Biochemist: The target is a plasmid stabilization protein: MSLTYQLTLNRDAIKFVAKQERAVQERIRKSLLGLTVRPPVGDIRPMKGYDKRFRLRVGSYRILFEINHQEQVIYILAIDNRGDIY

The starting antibody Fv is: VH: EVQLVESGGGLVQPGGSLRLSCAASGFTFRFYEMNWVRQAPGKGLEWVGEIDPESDGYTTHYAESVKGRFTISRDDSKNSLYLQMNSLKTEDTAVYYCARTAFILNPLGYGYYQVDPWGQGTTVTVSS VL: DIVMTQTPLSLSVTPGQPASISCKSSQSLQSPRFSNNLNWVLQKPGQSPQRLIYEASFRASGVPDRFSGSGSGTDFTLKISRVEAEDVGVYYCMQTLSDLTFGQGTKLEIK

A model of the two together, with the target as the first chain:
């Protein structure tokens, strides 16, 4: 496995995951790491109205992120459970 | 190349005010938490405060020694971090550094906070 | 507030000899799941601080393998297996669990 992209989380995303049960934490962690490989793994959809912003679905959870390919960084901006992440 | 450059330091009298700037380049500034850290002459590093990115609501936290006197702000359109220092005291004399913080998810372990880069520092002298 | 205590505060070392620096925190720096919250930072003379060790034991890019970190919970150690002249400076442990806090620093000098 090649880790060519760095994955960052903001504070709200860290806090959200910290409140989840252990199995959910690990499921989210594995799904997030799937974003760092090329091609990325997961149920990924672009967000309308945003050029570089995407969402990843993990069961009932939605993860909002942006990718900067020049920097090779993925920015996790929000994680929610069946919420509207905008 | 990721870079931070502080400016605005100088000589000021006790009770005075001074505004420091930190210019960022080489990364997407708006997504990072930013910190101010200072170092009094001959002393160790002391955290001053931080400001969260927009995605966390621009929340600020301050060391008790500066709370109420110092204000951290940022302008993401200018890739700039600011420190407004009011009611300055002689004990505020220090080199002031800005530093970037990110939480990195490490696939070989748990996540960690990365604190780099640091700027070169700008010197503030509070003296009569 | 988390208090970080370093010992010793000063070391004078003959080149080629080992050095060891201890850092103790007033509370555990282990967090569940997503972070390991102890870092070592080096400030060489006349320079700004630079990252040395992260997650208690991992070397930052470009850091020679003579540097190693160990420990967990409240007790952490930085070791230099063979001190070189370029290693002079002040070493700080830094916690990242709640804001940033630094130990007092350990000044490393060459005899």
């Amino acid at each position: 496995m090649s880790l060519t992209y760095q994955l960052t989380l903001n504070r709200d995303a860290i806090k959200f995951v910290a409140k989840q049960e252990r199995a959910v934490q690990e499921r989210i962690r594995k799904s997030l790491l799937g974003l760092t490989v090329r091609p990325p793994v997961g149920d990924i959809r672009p967000m309308k109205g945003y050029d570089k912003r995407f969402r990843l679905r993990v069961g009932s959870y939605r993860i909002l992120f942006e990718i900067n390919h020049q920097e090779q960084v993925i920015y996790i901006l929000a994680i929610d459970n069946r919420g509207d992440i905008y | 190349e990721v870079q931070l450059v502080e400016s605005g330091g100088g000589l000021v009298q006790p009770g005075g005010s001074l505004r420091l700037s930190c210019a960022a380049s080489g990364f997407t500034f708006r997504f990072y938490e930013m910190n101010w850290v200072r170092q009094a002459p001959g002393k160790g590093l002391e955290w001053v405060g931080e400001i969260d990115p927009e995605s966390d609501g621009y929340t600020t936290h301050y060391a008790e020694s500066v709370k109420g006197r110092f204000t951290i702000s940022r302008d993401d359109s200018k890739n700039s971090l600011y420190l407004q220092m009011n009611s300055l005291k002689t004990e505020d004399t220090a080199v002031y550094y800005c530093a970037r913080t990110a939480f990195i998810l490490n696939p070989l372990g748990y996540g960690y906070y990365q604190v780099d880069p640091w700027g070169q520092g700008t010197t503030v002298t509070v003296s009569s | 507030d988390i208090v970080m205590t370093q010992t010793p505060l000063s070391l004078s070392v003959t080149p080629g000899q080992p050095a060891s620096i201890s850092c103790k925190s007033s509370q555990s720096l282990q967090s569940p799941r997503f972070s390991n919250n102890l870092n070592w930072v080096l400030q060489k003379p006349g320079q700004s601080p630079q990252r040395l060790i992260y997650e208690a034991s991992f070397r930052a890019s470009g850091v020679p393998d003579r540097f190693s970190g160990s420990g967990s919970g409240t007790d952490f150690t930085l070791k230099i297996s063979r001190v070189e002249a370029e290693d002079v400076g002040v070493y700080y442990c830094m916690q990242t669990l709640s804001d940033l806090t630094f130990g007092q620093g350990t000044k490393l000098e060459i005899k």

Structural biologist: All the structures and outcomes here come from computation, not measurement.

Biochemist: Numbering sequentially along each chain, with target residues unprefixed, the first step is H:P107->A. This CDR-H3 proline rests against the target's L3. What happens?

Structural biologist: Predicted binding is essentially unchanged. Alanine only grazes the target's T4 and L33, so the proline's contact seems dispensable. The starting design remains the current lead.

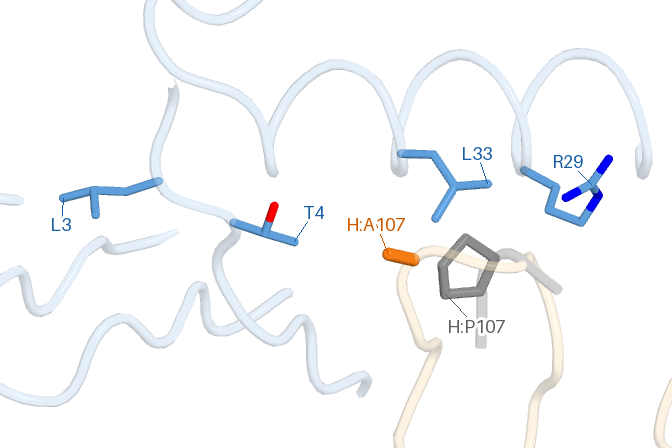
H:P107->A near target L3, T4, R29 and L33, with the old side chain gray, the new one orange and target residues blue. Only one of the repeated predictions is pictured each time, with dashes for its possible hydrogen bonds; the text goes by what most predictions agree on, which may be fewer bonds.

Biochemist: What about H:P107->E, replacing that same contact with an acid?

Structural biologist: Again, predicted affinity holds level. Glutamate just brushes the target's L33 and finds no charged partner. Proline stays.

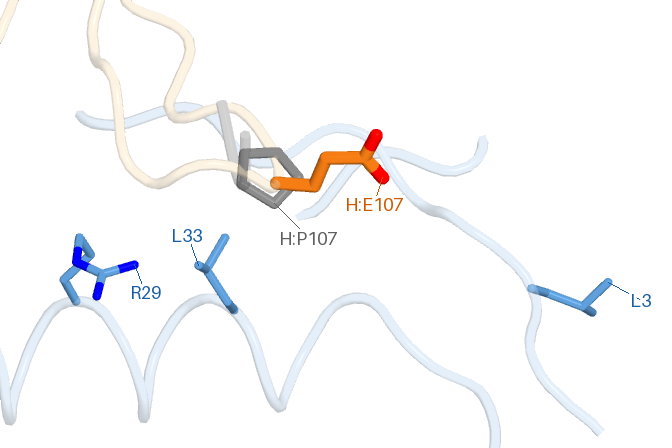
H:P107->E with target L3, R29 and L33.

Biochemist: In CDR-H2, H:D56 lies against N10 and R11, hydrogen bonding to N10 and the backbone of R11 and D12, close to D12's negative charge. How does H:D56->F fare?

Structural biologist: Predicted binding is sharply reduced, and aspartate stays. No reliable pose emerges, so contacts cannot explain the drop. Losing those hydrogen bonds is only a possible cause.

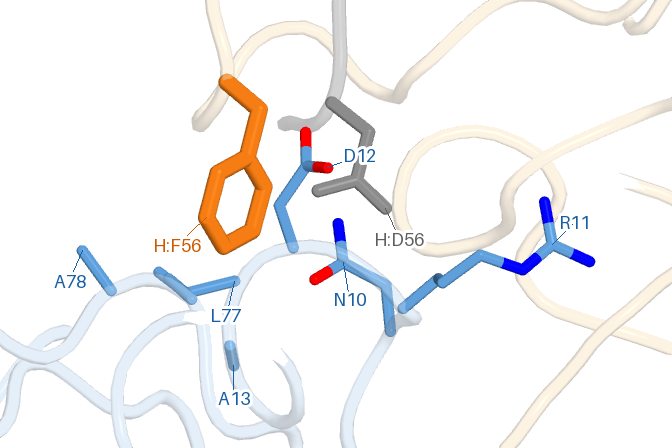
H:D56->F with target residues including N10, R11 and D12.

Biochemist: L:F34, in CDR-L1, touches V17 on a target helix. And L:F34->Y?

Structural biologist: Predicted affinity is lower. Tyrosine makes no lasting target contact, and neighboring L:R33 loses touch with R22. The added hydroxyl may suit this hydrophobic surface poorly. Phenylalanine is retained.

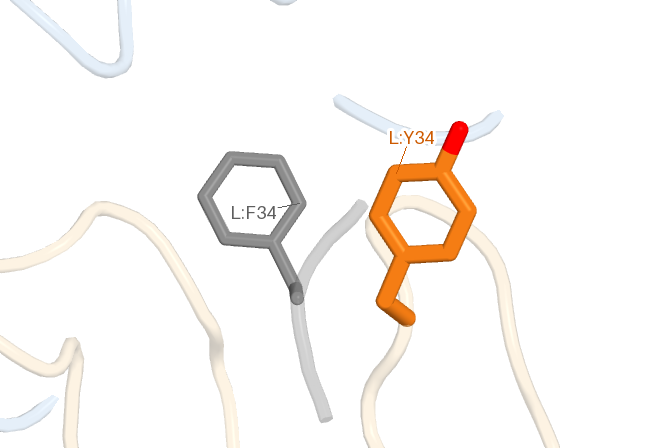
L:F34->Y, with the old binder laid onto the new pose.

Biochemist: L:R33 itself sits against R22, bringing two positive charges together. What does L:R33->L do?

Structural biologist: Predicted binding is improved, and this becomes the current lead. Leucine settles against V17. The mutation probably helps by both removing repulsion and giving the helix a nonpolar partner.

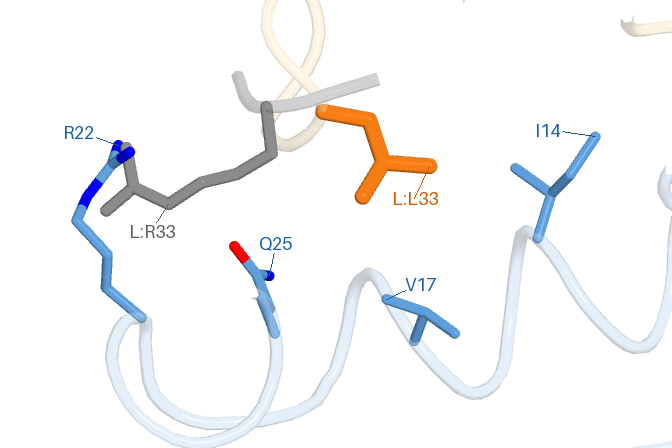
L:R33->L with target I14, V17, R22 and Q25.

Biochemist: Next is H:P53->I, at a CDR-H2 proline with no consistent target contact.

Structural biologist: That leaves predicted binding about the same. Isoleucine reaches N10 and H:E33 packs against R11, but H:S55 loses its backbone hydrogen bond to N10, H:Y113 leaves I14, and L:L33 leaves V17. Gains and losses may cancel, and the mutation is not kept.

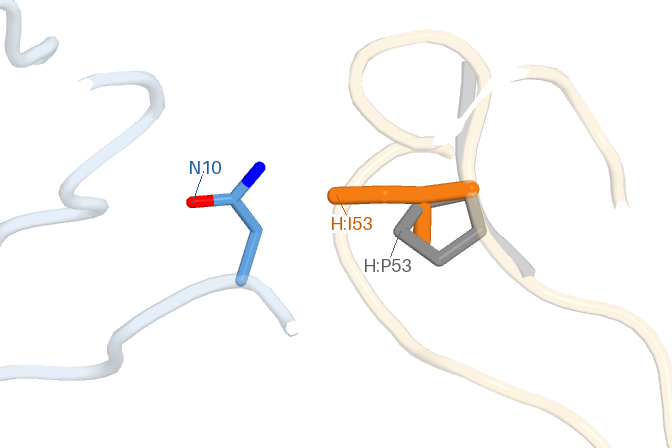
H:P53->I beside target N10.

Biochemist: H:P107->A comes up again, now on the current lead, where proline still touches the target's L3. Any difference?

Structural biologist: Predicted affinity is similar to the lead's. Alanine skims the target's L33, and H:Y113 comes off I14, apparently at little cost. The lead stands.

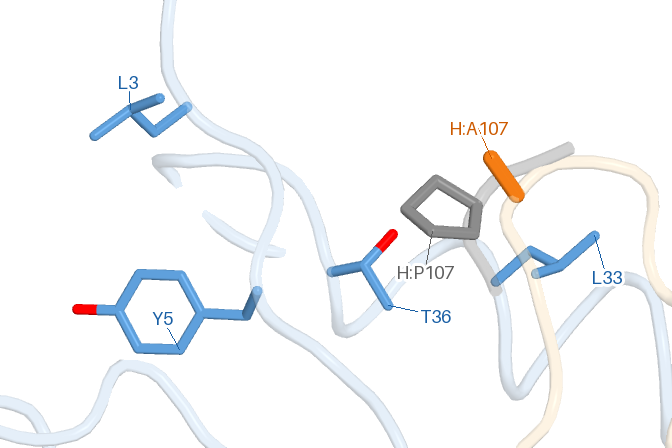
H:P107->A with target L3, Y5, L33 and T36.

Biochemist: H:S55 in CDR-H2 hydrogen bonds to N10 through both backbone and side chain, and touches L77. What follows from H:S55->G?

Structural biologist: Predicted binding is reduced. Glycine has only glancing contact with N10, D12 and L77, and both hydrogen bonds disappear. Removing the hydroxyl and loosening the backbone probably both contribute. Serine stays.

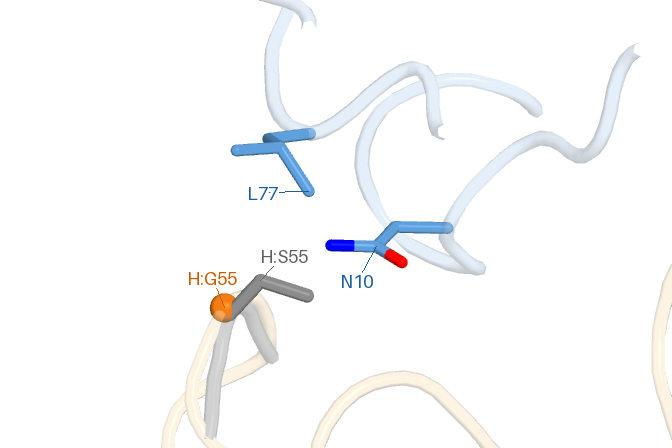
H:S55->G with target N10 and L77.

Biochemist: H:G111 in CDR-H3 has no stable contact with the target. What about H:G111->P?

Structural biologist: Predicted affinity is higher, making this the current lead. Proline packs against I14. Along the loop, H:F103 gains contact with R11, H:I104 meets T8, and the H:L108 backbone hydrogen bonds to R29. In exchange, H:S55 loses its packing with L77, H:L105 with R29, and H:Y113 with I14. The ring likely supplies hydrophobic surface while restraining the loop in a useful shape.

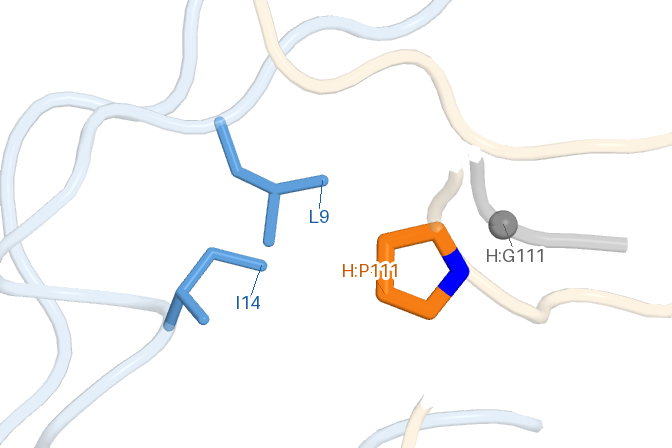
H:G111->P with target L9 and I14.

Biochemist: H:D52 in CDR-H2 forms a salt bridge with R11. Does lengthening it through H:D52->E matter?

Structural biologist: Predicted binding hardly moves. Glutamate keeps the bridge and packs against R11, while H:E50 forms another bridge to it. That arginine already pairs with H:E33 too, so more acid may add little. The lead keeps aspartate.

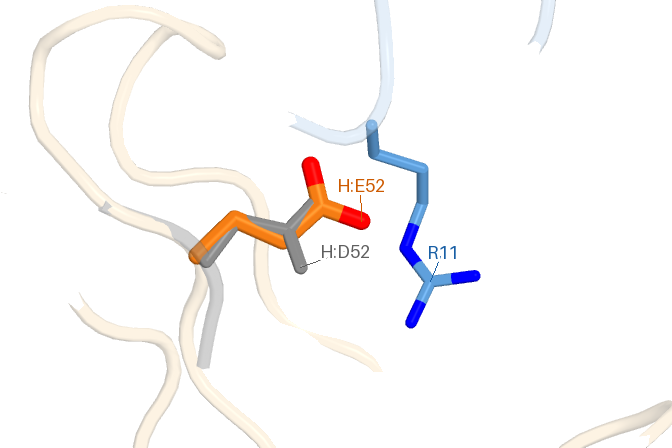
H:D52->E beside target R11.

Biochemist: In CDR-H1, H:F31 lies across the strand residues E66, Y75 and L77. How does H:F31->N compare?

Structural biologist: It comes out about even in predicted affinity and is not carried forward. Asparagine still touches Y75 and hydrogen bonds to E66, perhaps offsetting the lost aromatic packing. Elsewhere, H:L105 gains contact with the target's L9, and H:D52 loses its salt bridge.

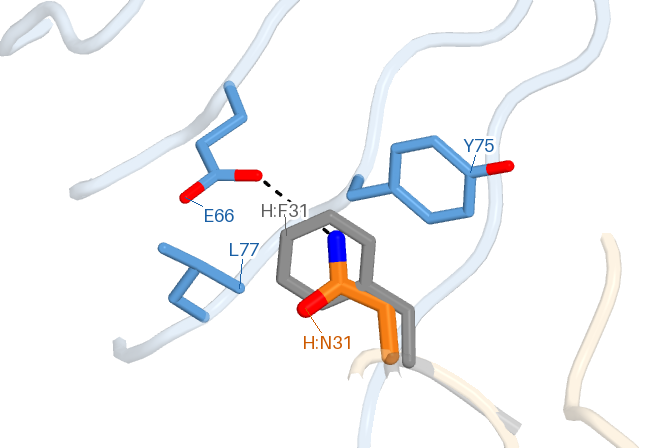
H:F31->N with target E66, Y75 and L77.

Biochemist: H:F103 in CDR-H3 pairs backbone to backbone with the target's L9 and packs against it, R11 and I14. What of H:F103->Y?

Structural biologist: Predicted binding is effectively unchanged. Tyrosine preserves those contacts and adds a hydrogen bond to R11, while H:E50 bridges to R11 and H:L105 touches the target's L9. The new polar contacts may merely repay the cost of shedding water. Phenylalanine remains.

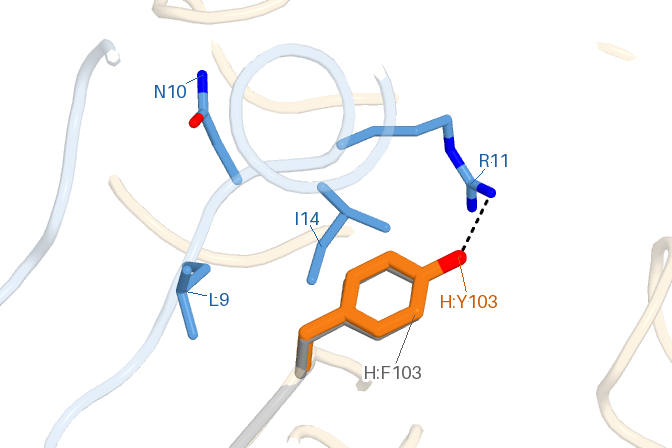
H:F103->Y with target L9, N10, R11 and I14.

Biochemist: The next step returns to the aspartate that hydrogen bonds to N10, R11 and D12. What happens with H:D56->Y?

Structural biologist: Predicted affinity is about the same, so the lead stands. Tyrosine lies against all three and keeps the bonds to the R11 and D12 backbone. H:Y32 gains contact with T8 and H:L105 with the target's L9, while hydrogen bonds from H:S55 to N10 and H:T28 to N68 vanish. Phenylalanine's poor showing may therefore reflect its missing hydroxyl more than its bulk, though that step used an earlier lead.

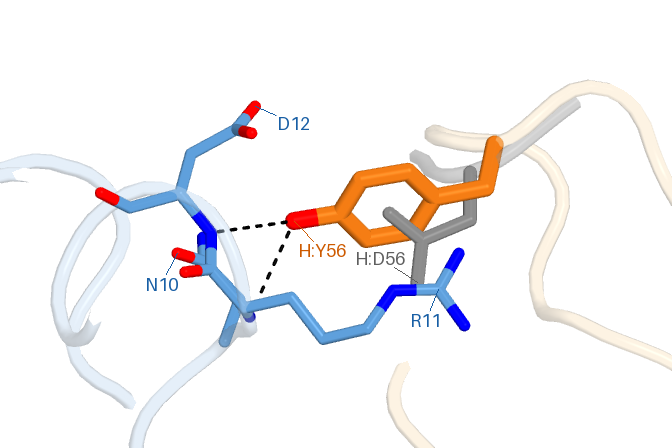
H:D56->Y with target N10, R11 and D12, the old binder laid onto the new pose.

Biochemist: H:T28 in CDR-H1 hydrogen bonds to N68 and E71 and touches Y75. And H:T28->Y?

Structural biologist: There is no real change in predicted binding. The side-chain hydrogen bonds go, but a backbone bond to E71 and the Y75 packing persist, which seems sufficient. Threonine stays.

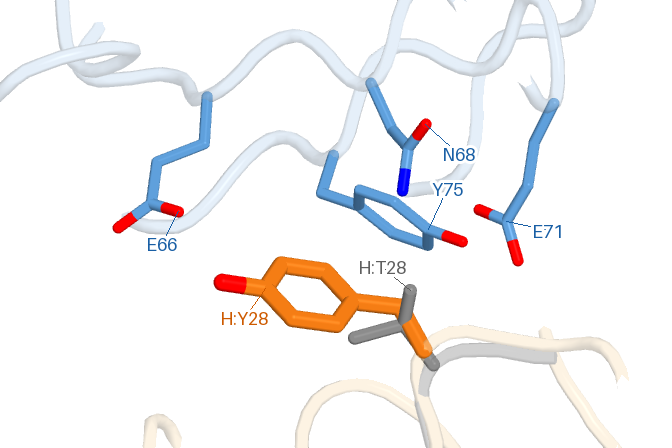
H:T28->Y with target E66, N68, E71 and Y75.

Biochemist: H:G109 in CDR-H3 only grazes the target's R29 and L33. What does H:G109->S give?

Structural biologist: Lower predicted affinity, so glycine is kept. Serine itself just brushes R29, but that arginine loses its hydrogen bond with H:L108 and its packing with H:Y110, and H:I104 leaves T8. New contacts of H:S55 with L77, H:A102 with T8 and H:N106 with Q6 apparently do not compensate. Glycine may permit a loop shape that serine disfavors.

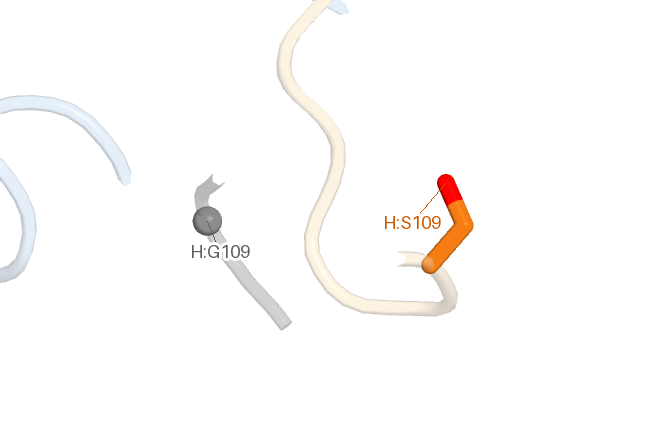
H:G109->S, with the old binder laid onto the new pose.

Biochemist: Which design ranks highest overall?

Structural biologist: The one carrying L:R33->L and H:G111->P. Its interface is confidently modelled, and its predicted binding is greatly improved over the start: VH: EVQLVESGGGLVQPGGSLRLSCAASGFTFRFYEMNWVRQAPGKGLEWVGEIDPESDGYTTHYAESVKGRFTISRDDSKNSLYLQMNSLKTEDTAVYYCARTAFILNPLGYPYYQVDPWGQGTTVTVSS VL: DIVMTQTPLSLSVTPGQPASISCKSSQSLQSPLFSNNLNWVLQKPGQSPQRLIYEASFRASGVPDRFSGSGSGTDFTLKISRVEAEDVGVYYCMQTLSDLTFGQGTKLEIK

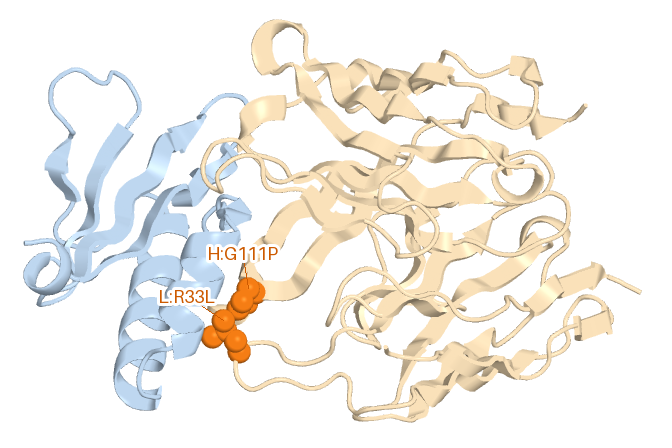
The final complex, with the target pale blue, the binder pale orange and side chains that differ from the start as orange spheres.

Biochemist: So what does this target want from a binder?

Structural biologist: The predictions favor a CDR-H3 that pairs its backbone with the target's strand, at L9 through H:103 and at L7 through H:105. They also favor nonpolar cover for the helical surface around I14, V17 and A18: an aromatic ring at H:103, proline at H:111, leucine at L:33 and phenylalanine at L:34.

Around N10, R11 and D12, the preference is polar, with acids at H:33 and H:52, serine at H:55, and a side chain able to hydrogen bond at H:56. CDR-H1 covers Y75 and bridges to E66 through H:R30. Positions H:28, H:31, H:53 and H:107 tolerate the mutations tried, without predicted gain.

The predictions argue against a positive charge at L:33 near R22, a hydroxyl on the L:34 ring, phenylalanine at H:56, glycine at H:55, and serine in place of glycine at H:109.